# Mutating a nanobody against a carboxymuconolactone decarboxylase family protein

The target, a carboxymuconolactone decarboxylase family protein from Hyphomicrobiales: MDLERFDKGMDTRKSVLSTEHVENTFRNVNDFTRPLQDMITEICWGQAWADPALDRPRRSILTLGILATLGRFAEFETHLRAGVRNGLTKAELQAMLTHIAVYCGMPIAVECARSMQKVLDAEPM

The starting nanobody: QVQLQESGGGLVQPGGSLRLSCAASGRTDNIRFMGWFRQAPGKGREFVASIRALLESTDYTDSVKGRFTISRDNAKNTMYLQMNNLKPEDTATYYCARLDGGGDYYDEEAYDHWGQGTQVTVSS

Modelled complex:
Amino acid sequence: MDLERFDKGMDTRKSVLSTEHVENTFRNVNDFTRPLQDMITEICWGQAWADPALDRPRRSILTLGILATLGRFAEFETHLRAGVRNGLTKAELQAMLTHIAVYCGMPIAVECARSMQKVLDAEPM
Amino acid sequence: QVQLQESGGGLVQPGGSLRLSCAASGRTDNIRFMGWFRQAPGKGREFVASIRALLESTDYTDSVKGRFTISRDNAKNTMYLQMNNLKPEDTATYYCARLDGGGDYYDEEAYDHWGQGTQVTVSS
Repeated sequence: MDLERFDKGMDTRKSVLSTEHVENTFRNVNDFTRPLQDMITEICWGQAWADPALDRPRRSILTLGILATLGRFAEFETHLRAGVRNGLTKAELQAMLTHIAVYCGMPIAVECARSMQKVLDAEPM
Repeated sequence: QVQLQESGGGLVQPGGSLRLSCAASGRTDNIRFMGWFRQAPGKGREFVASIRALLESTDYTDSVKGRFTISRDNAKNTMYLQMNNLKPEDTATYYCARLDGGGDYYDEEAYDHWGQGTQVTVSS
């Protein structure tokens, strides 16, 4: 394990998902899940998400498109909350729905729109 | 073309209040964050407050929490900084700024557009 990349990954993970979310995740870690959680922190967050070549808004949009295509709407909602937290605009959310509709079809786009409305209605100010 | 113009600065006694305004022109549907920064003489420019465009979540540097309030009026395309209980250490040139790109809202280098600044002086 690269400790510098792990520490950077922990900072990035907390910044993107929130400190509370990450602390809850690690509160529930056990011997079976720890190796995976350490790999997620070091590589997903410390290498991929920390890479400035795709900034956070662009990386969030990419991640949301992937999750929409996979039909992973629970994870879509989690990353949508993160994207909004990190400054995704209303125009970007609307443009993303159109793009998903063109490439994934209207039923998936409607489900994404439902998730977006849920997040926007519930997001604390 | 995006333009930002601050107003409302001035001289005030300790404990007093001022309200800064930042009038914006140009396209607004691509704003991610707006913010206030300040620069005291001989010091670097520091983050004061930010407001997220979508759902208008706010953040503040610790030294102004509870005393300063950032807000937006979307109908007037104007951002405000209400500064209460002003202290001599709040003396600075205050700048409004707009973040359209992908950087962090507390990082001055992330901001794409800047106002010219307005002077706030707090002295007895």

The site centres on the target's Gly87–Thr89 loop and its flanking helices, with target Asp55–Pro57 and Leu120 nearby. Numbering is sequential along each chain, and residues belong to the nanobody unless marked as the target's.

In CDR1, Arg32 lies against target Pro57 and Gly87, hydrogen bonds to that glycine's backbone and forms a salt bridge with target Glu92. Phe33 covers target Asn86 and Gly87. In CDR2, Arg52 and Leu54 meet target Val84, while Leu54 and Leu55 meet target Leu120. In CDR3, the Gly102 backbone hydrogen bonds to target Asp55, and Asp104 pairs with target Arg56.

All structures here are computed, so every effect on binding is a prediction rather than a measurement.

## Asn30Ile

With isoleucine in place of Asn30 in CDR1, the mutant scores far below the starting design. Asn30 only grazes target Thr89, yet the mutant cannot be placed reliably on the target. So faint a contact does not explain the drop. The starting sequence remains the working design.

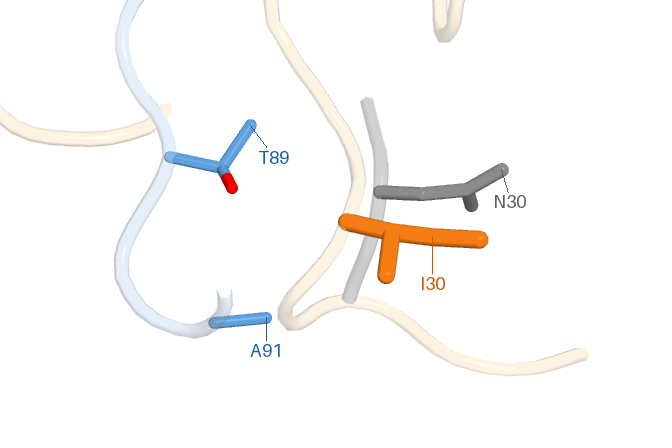
Asn30Ile, with the old side chain gray, the new one orange, and target Thr89 and Ala91 blue. Only one of the repeated predictions is pictured each time, with dashes for its possible hydrogen bonds; only those that persist from model to model count as bonds in the text.

## Arg32Lys, Leu54Tyr and Gly102Ala

This mutant has lysine in place of Arg32, tyrosine in place of Leu54 and alanine in place of Gly102. The modelled interface deteriorates sharply, leaving no dependable binding position, and the mutations are dropped.

Lysine keeps the charge but may not reach both target Gly87 and Glu92 as arginine's broad guanidinium group does. Tyrosine may be too bulky beside target Val84 and Leu120, and alanine may restrict the backbone that bonds to target Asp55. Their effects cannot be separated.

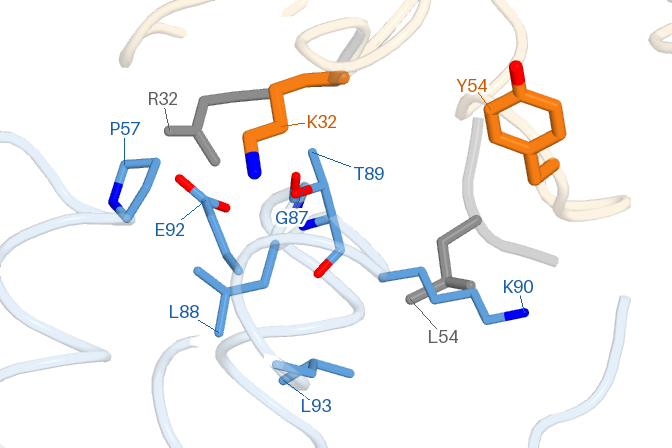
Leu54Tyr and Arg32Lys laid onto the earlier design's pose, with target Pro57, Gly87–Lys90, Glu92 and Leu93.

## Arg52Asn, Glu56Gly and Gly102Pro

With asparagine in place of Arg52, glycine in place of Glu56 and proline in place of Gly102, the modelled interface improves greatly.

Where Arg52 leans on target Val84, the shorter Asn52 hydrogen bonds to the backbone of target Val84 and Arg85. A small amide plausibly suits the exposed backbone near a helix end. Pro102 trades glycine's hydrogen bond for packing against target Asp55 and may stiffen CDR3. Position 56 in CDR2 has no lasting contact in either form.

Elsewhere, Asp29 gains packing and a backbone-to-backbone hydrogen bond with target Ala91, Arg32 reaches target Thr89, and Leu55 leaves target Leu120. No single mutation can take the credit, and all three enter the working design.

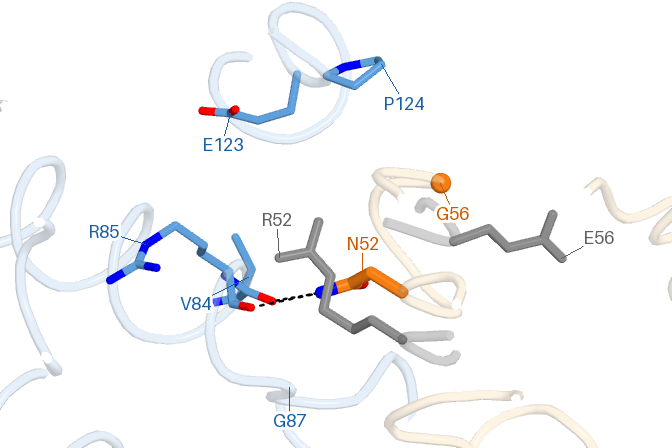
Arg52Asn and Glu56Gly, with target Val84, Arg85, Gly87, Glu123 and Pro124.

## Ile31Val

Valine in place of Ile31 scores about level with the working design. Both side chains merely brush target Thr89, so isoleucine's extra carbon seems to add little. Ile31 stays.

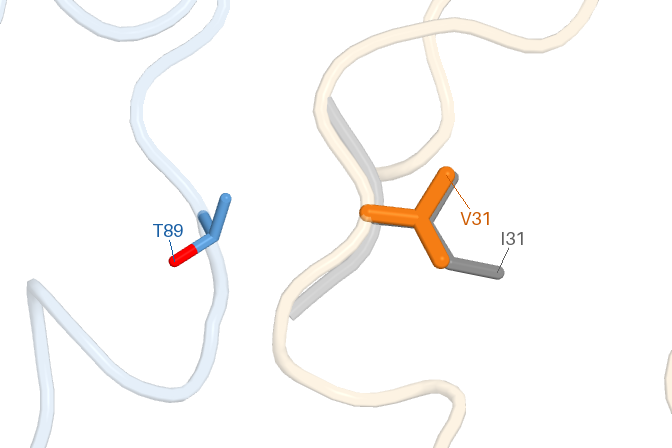
Ile31Val beside target Thr89.

## Asp100Glu

Glutamate in place of Asp100 leaves the modelled interface essentially unchanged. Neither acid holds a target contact from this CDR3 position, and the mutation is not kept.

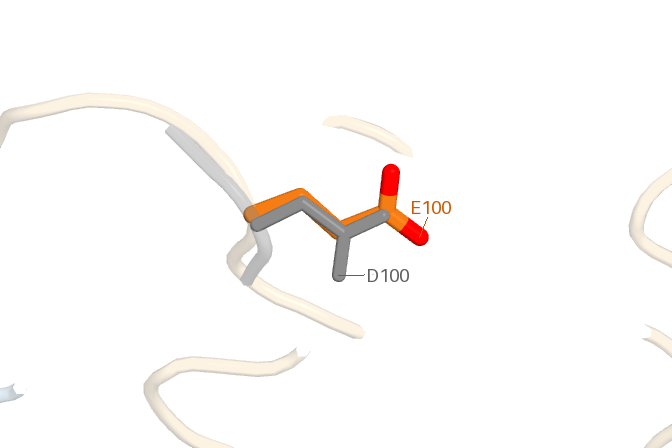
Asp100Glu, with no target residue close enough to draw.

## Tyr106Lys and Ala110Ser

Lysine in place of Tyr106 and serine in place of Ala110 together score on a par with the working design. Neither CDR3 position engages the target before or after, which may be why the added charge and polarity matter little. Both are set aside.

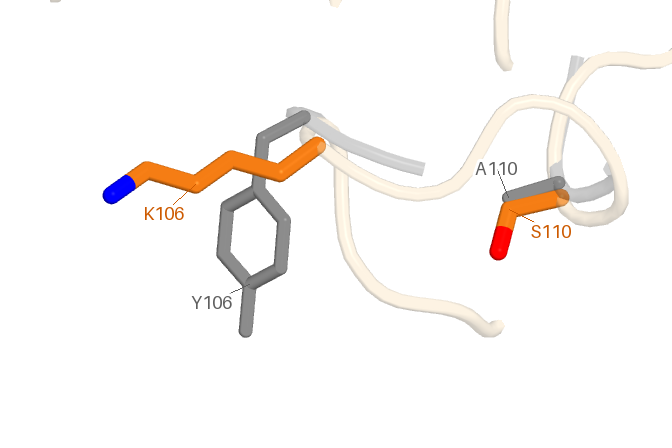
Tyr106Lys and Ala110Ser, with no target residue in drawing range.

## Asn30Ile, Ile31Val and Asp104Ser

A mutant with isoleucine in place of Asn30, valine in place of Ile31 and serine in place of Asp104 scores below the working design and is discarded.

Position 30 still skims target Thr89 and Ala91, and position 31 target Thr89. Asp104 has already lost its starting salt bridge in the working design, and serine adds no contact. The contacts therefore offer no explanation. Ile30 is a suspect, given its earlier result alone, but Ser104 may contribute.

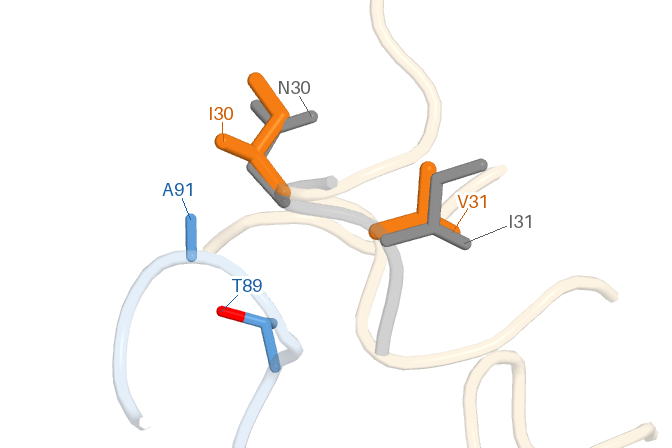
Asn30Ile and Ile31Val, with target Thr89 and Ala91.

## Ile31Trp

Tryptophan in place of Ile31 makes the modelled interface deteriorate severely. The light touch on target Thr89 disappears, Asp29 loses its hydrogen bond and packing with target Ala91, and Arg32 leaves target Pro57.

CDR3 gains contacts, with Pro102 meeting target Arg58 and both Gly103 and Asp104 engaging target Asp55, but these do not compensate. The large indole probably shifts the nanobody at the expense of CDR1. Ile31 is retained.

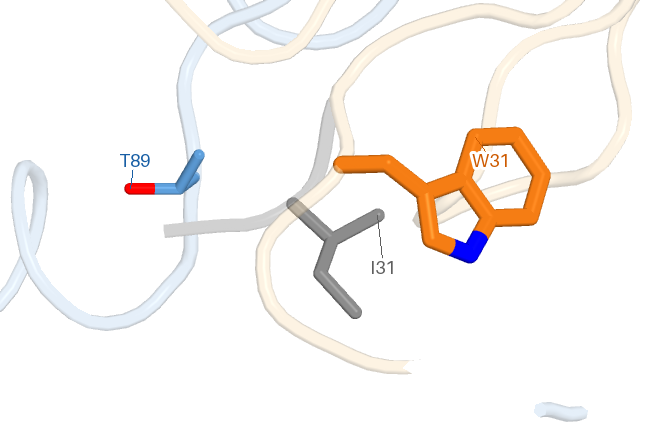
Ile31Trp beside target Thr89.

## Ile31Ala, Ser57Ala and Pro102Val

Combining alanine in place of Ile31, alanine in place of Ser57 and valine in place of Pro102 gives a mutant that scores below the working design.

Ala31 still grazes target Thr89 and Val102 still rests on target Asp55, while position 57 loses a faint contact with target Pro124. Losing proline's rigidity could matter, but no mutation is isolated. None is kept.

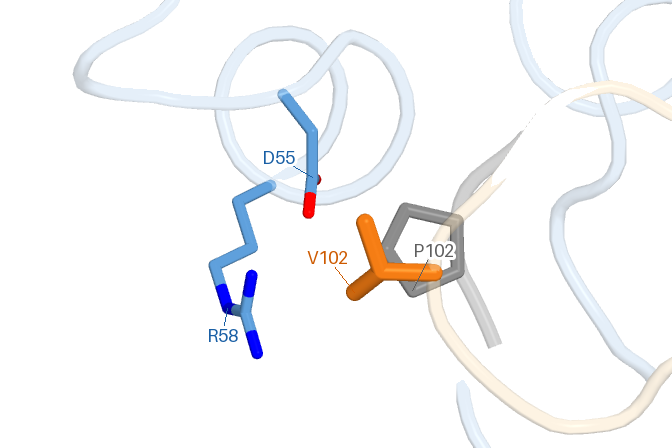
Pro102Val, with target Asp55 and Arg58.

## Leu99Gln and Ala110Ser

With glutamine in place of Leu99 and serine in place of Ala110, the mutant scores about the same as the working design. Neither CDR3 position makes a persistent target contact. Pro102 picks up target Pro57 without clear benefit, and the pair is not adopted.

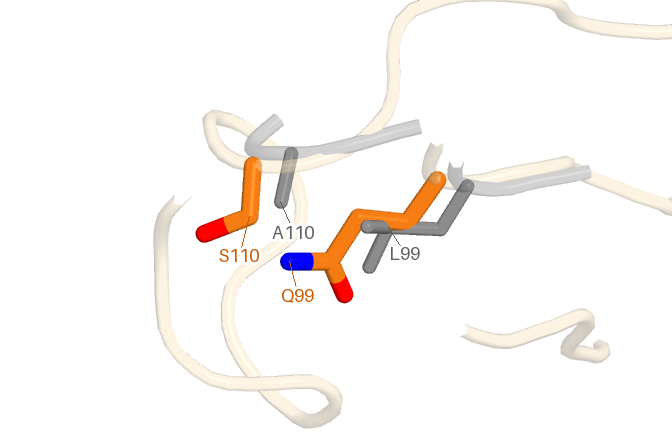
Leu99Gln and Ala110Ser, with no target residue near enough to show.

## Ile31Arg, Arg32Leu and Leu54Phe

Arginine in place of Ile31, leucine in place of Arg32 and phenylalanine in place of Leu54 together score far below the working design. No credible docking arrangement emerges, and all are dropped.

Leucine's side chain cannot reproduce Arg32's salt bridge to target Glu92 or its hydrogen bond to target Gly87, and an arginine next door does not rescue the mutant. Phenylalanine may also crowd target Lys90 and Leu120, where Leu54 now sits. Any of the three could be responsible.

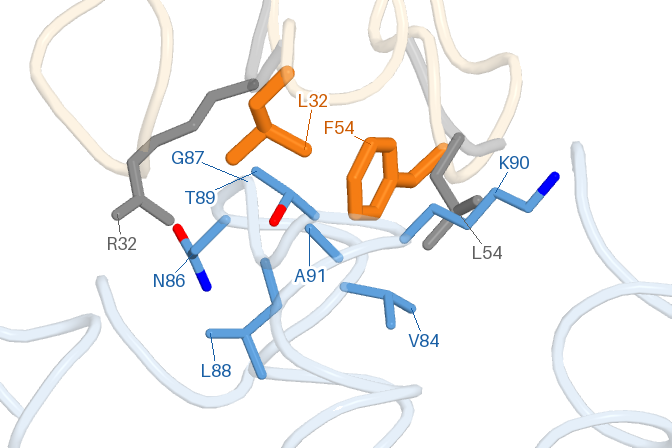
Leu54Phe and Arg32Leu laid onto the earlier design's pose, with target Val84 and Asn86–Ala91.

## Gly101Ser

With serine in place of Gly101, the modelled interface improves. Neither residue holds onto the target, but neighbouring Pro102 gains packing against target Pro57. Serine may favor a useful CDR3 shape by limiting backbone freedom. The same contact appears without benefit in the Gln99/Ser110 mutant, so it is probably not the whole explanation. Ser101 joins the working design.

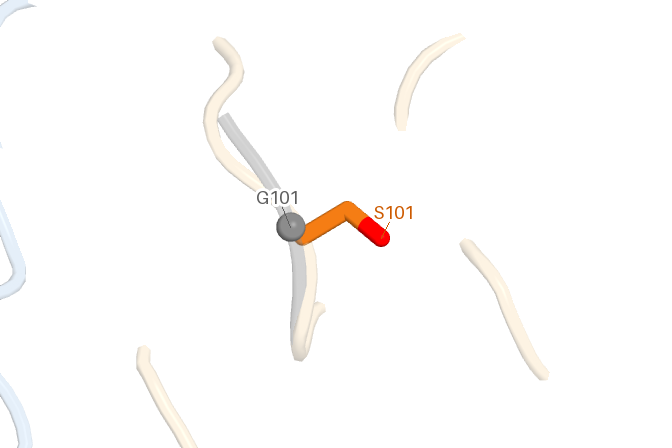
Gly101Ser, with no target residue close enough to draw.

## Asp29Ala and Leu55Met

Given alanine in place of Asp29 and methionine in place of Leu55, the modelled interface deteriorates.

Ala29 preserves the backbone hydrogen bonds with target Lys90 and Ala91 but loses packing against that lysine, whose positive charge may also favor aspartate. Met55 lies against target Val84 and Arg85, as leucine now does. The contacts point toward position 29 without proving it, and neither mutation is kept.

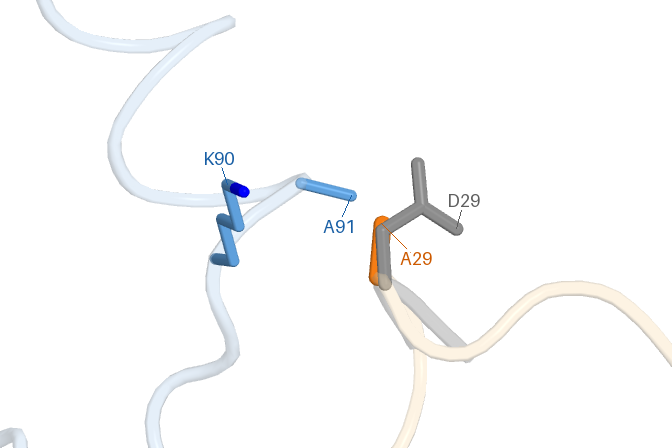
Asp29Ala, with target Lys90 and Ala91.

## Ile31Val alongside Ser101

Valine in place of Ile31, now with Ser101 present, again scores level with the working design. Contact with target Thr89 remains marginal, and isoleucine stays.

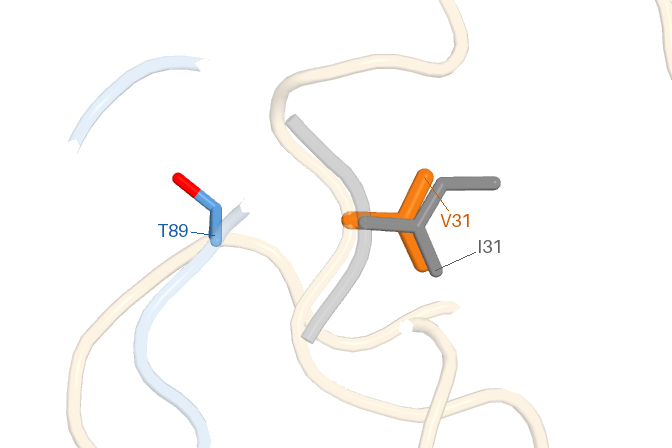
Ile31Val next to target Thr89.

## Asp100Glu and Glu108Pro

The mutant with glutamate in place of Asp100 and proline in place of Glu108 scores above the working design, and both mutations are carried forward.

Neither position has a stable target contact before or after, so contacts do not explain the gain. Glu100 alone makes little difference in the earlier background, which suggests a role for Pro108, perhaps in restraining CDR3. That proline is never tested alone.

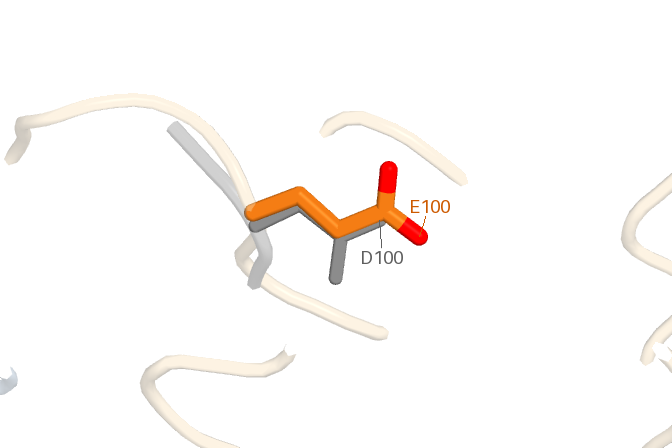
Asp100Glu, with no target residue in drawing range.

## The resulting design

The best design overall carries Asn52, Gly56, Glu100, Ser101, Pro102 and Pro108. It scores far above the start, and its interface is predicted with confidence.

Its sequence: QVQLQESGGGLVQPGGSLRLSCAASGRTDNIRFMGWFRQAPGKGREFVASINALLGSTDYTDSVKGRFTISRDNAKNTMYLQMNNLKPEDTATYYCARLESPGDYYDPEAYDHWGQGTQVTVSS

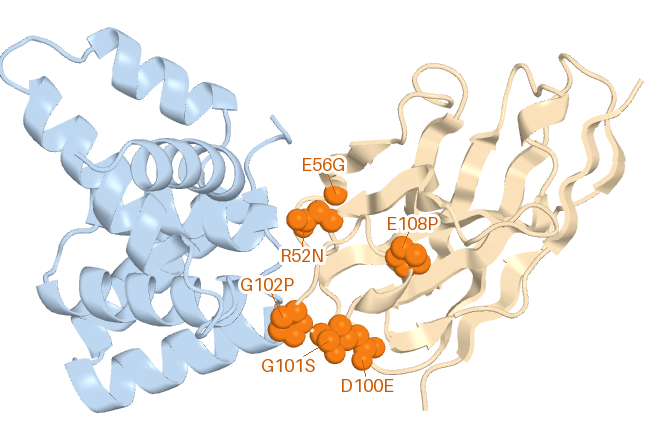
The whole final complex, with the target pale blue, the nanobody pale orange and side chains that differ from the start as orange spheres.

## What this target wants from a binder

In CDR1, the predictions favor aspartate at 29 against target Lys90 and Ala91, and arginine at 32 linking target Gly87 and Glu92. Phe33, never varied, supplies an aromatic face over target Asn86 and Gly87. Isoleucine and valine serve about equally at 31.

In CDR2, they favor a short amide at 52 for the backbone of target Val84 and Arg85, with leucine at 55 against the same residues. Leucine at 54 fits among target Val84, Thr89, Lys90, Leu93 and Leu120. In CDR3, they favor proline at 102 against target Asp55 and Pro57, with Ser101 and the Glu100/Pro108 pair apparently helping indirectly.

The predictions argue most directly against isoleucine at 30 and tryptophan at 31. Replacing Asp29, Arg32 or Pro102, or putting an aromatic ring at 54, also looks unfavorable, though that evidence comes only from combined mutations.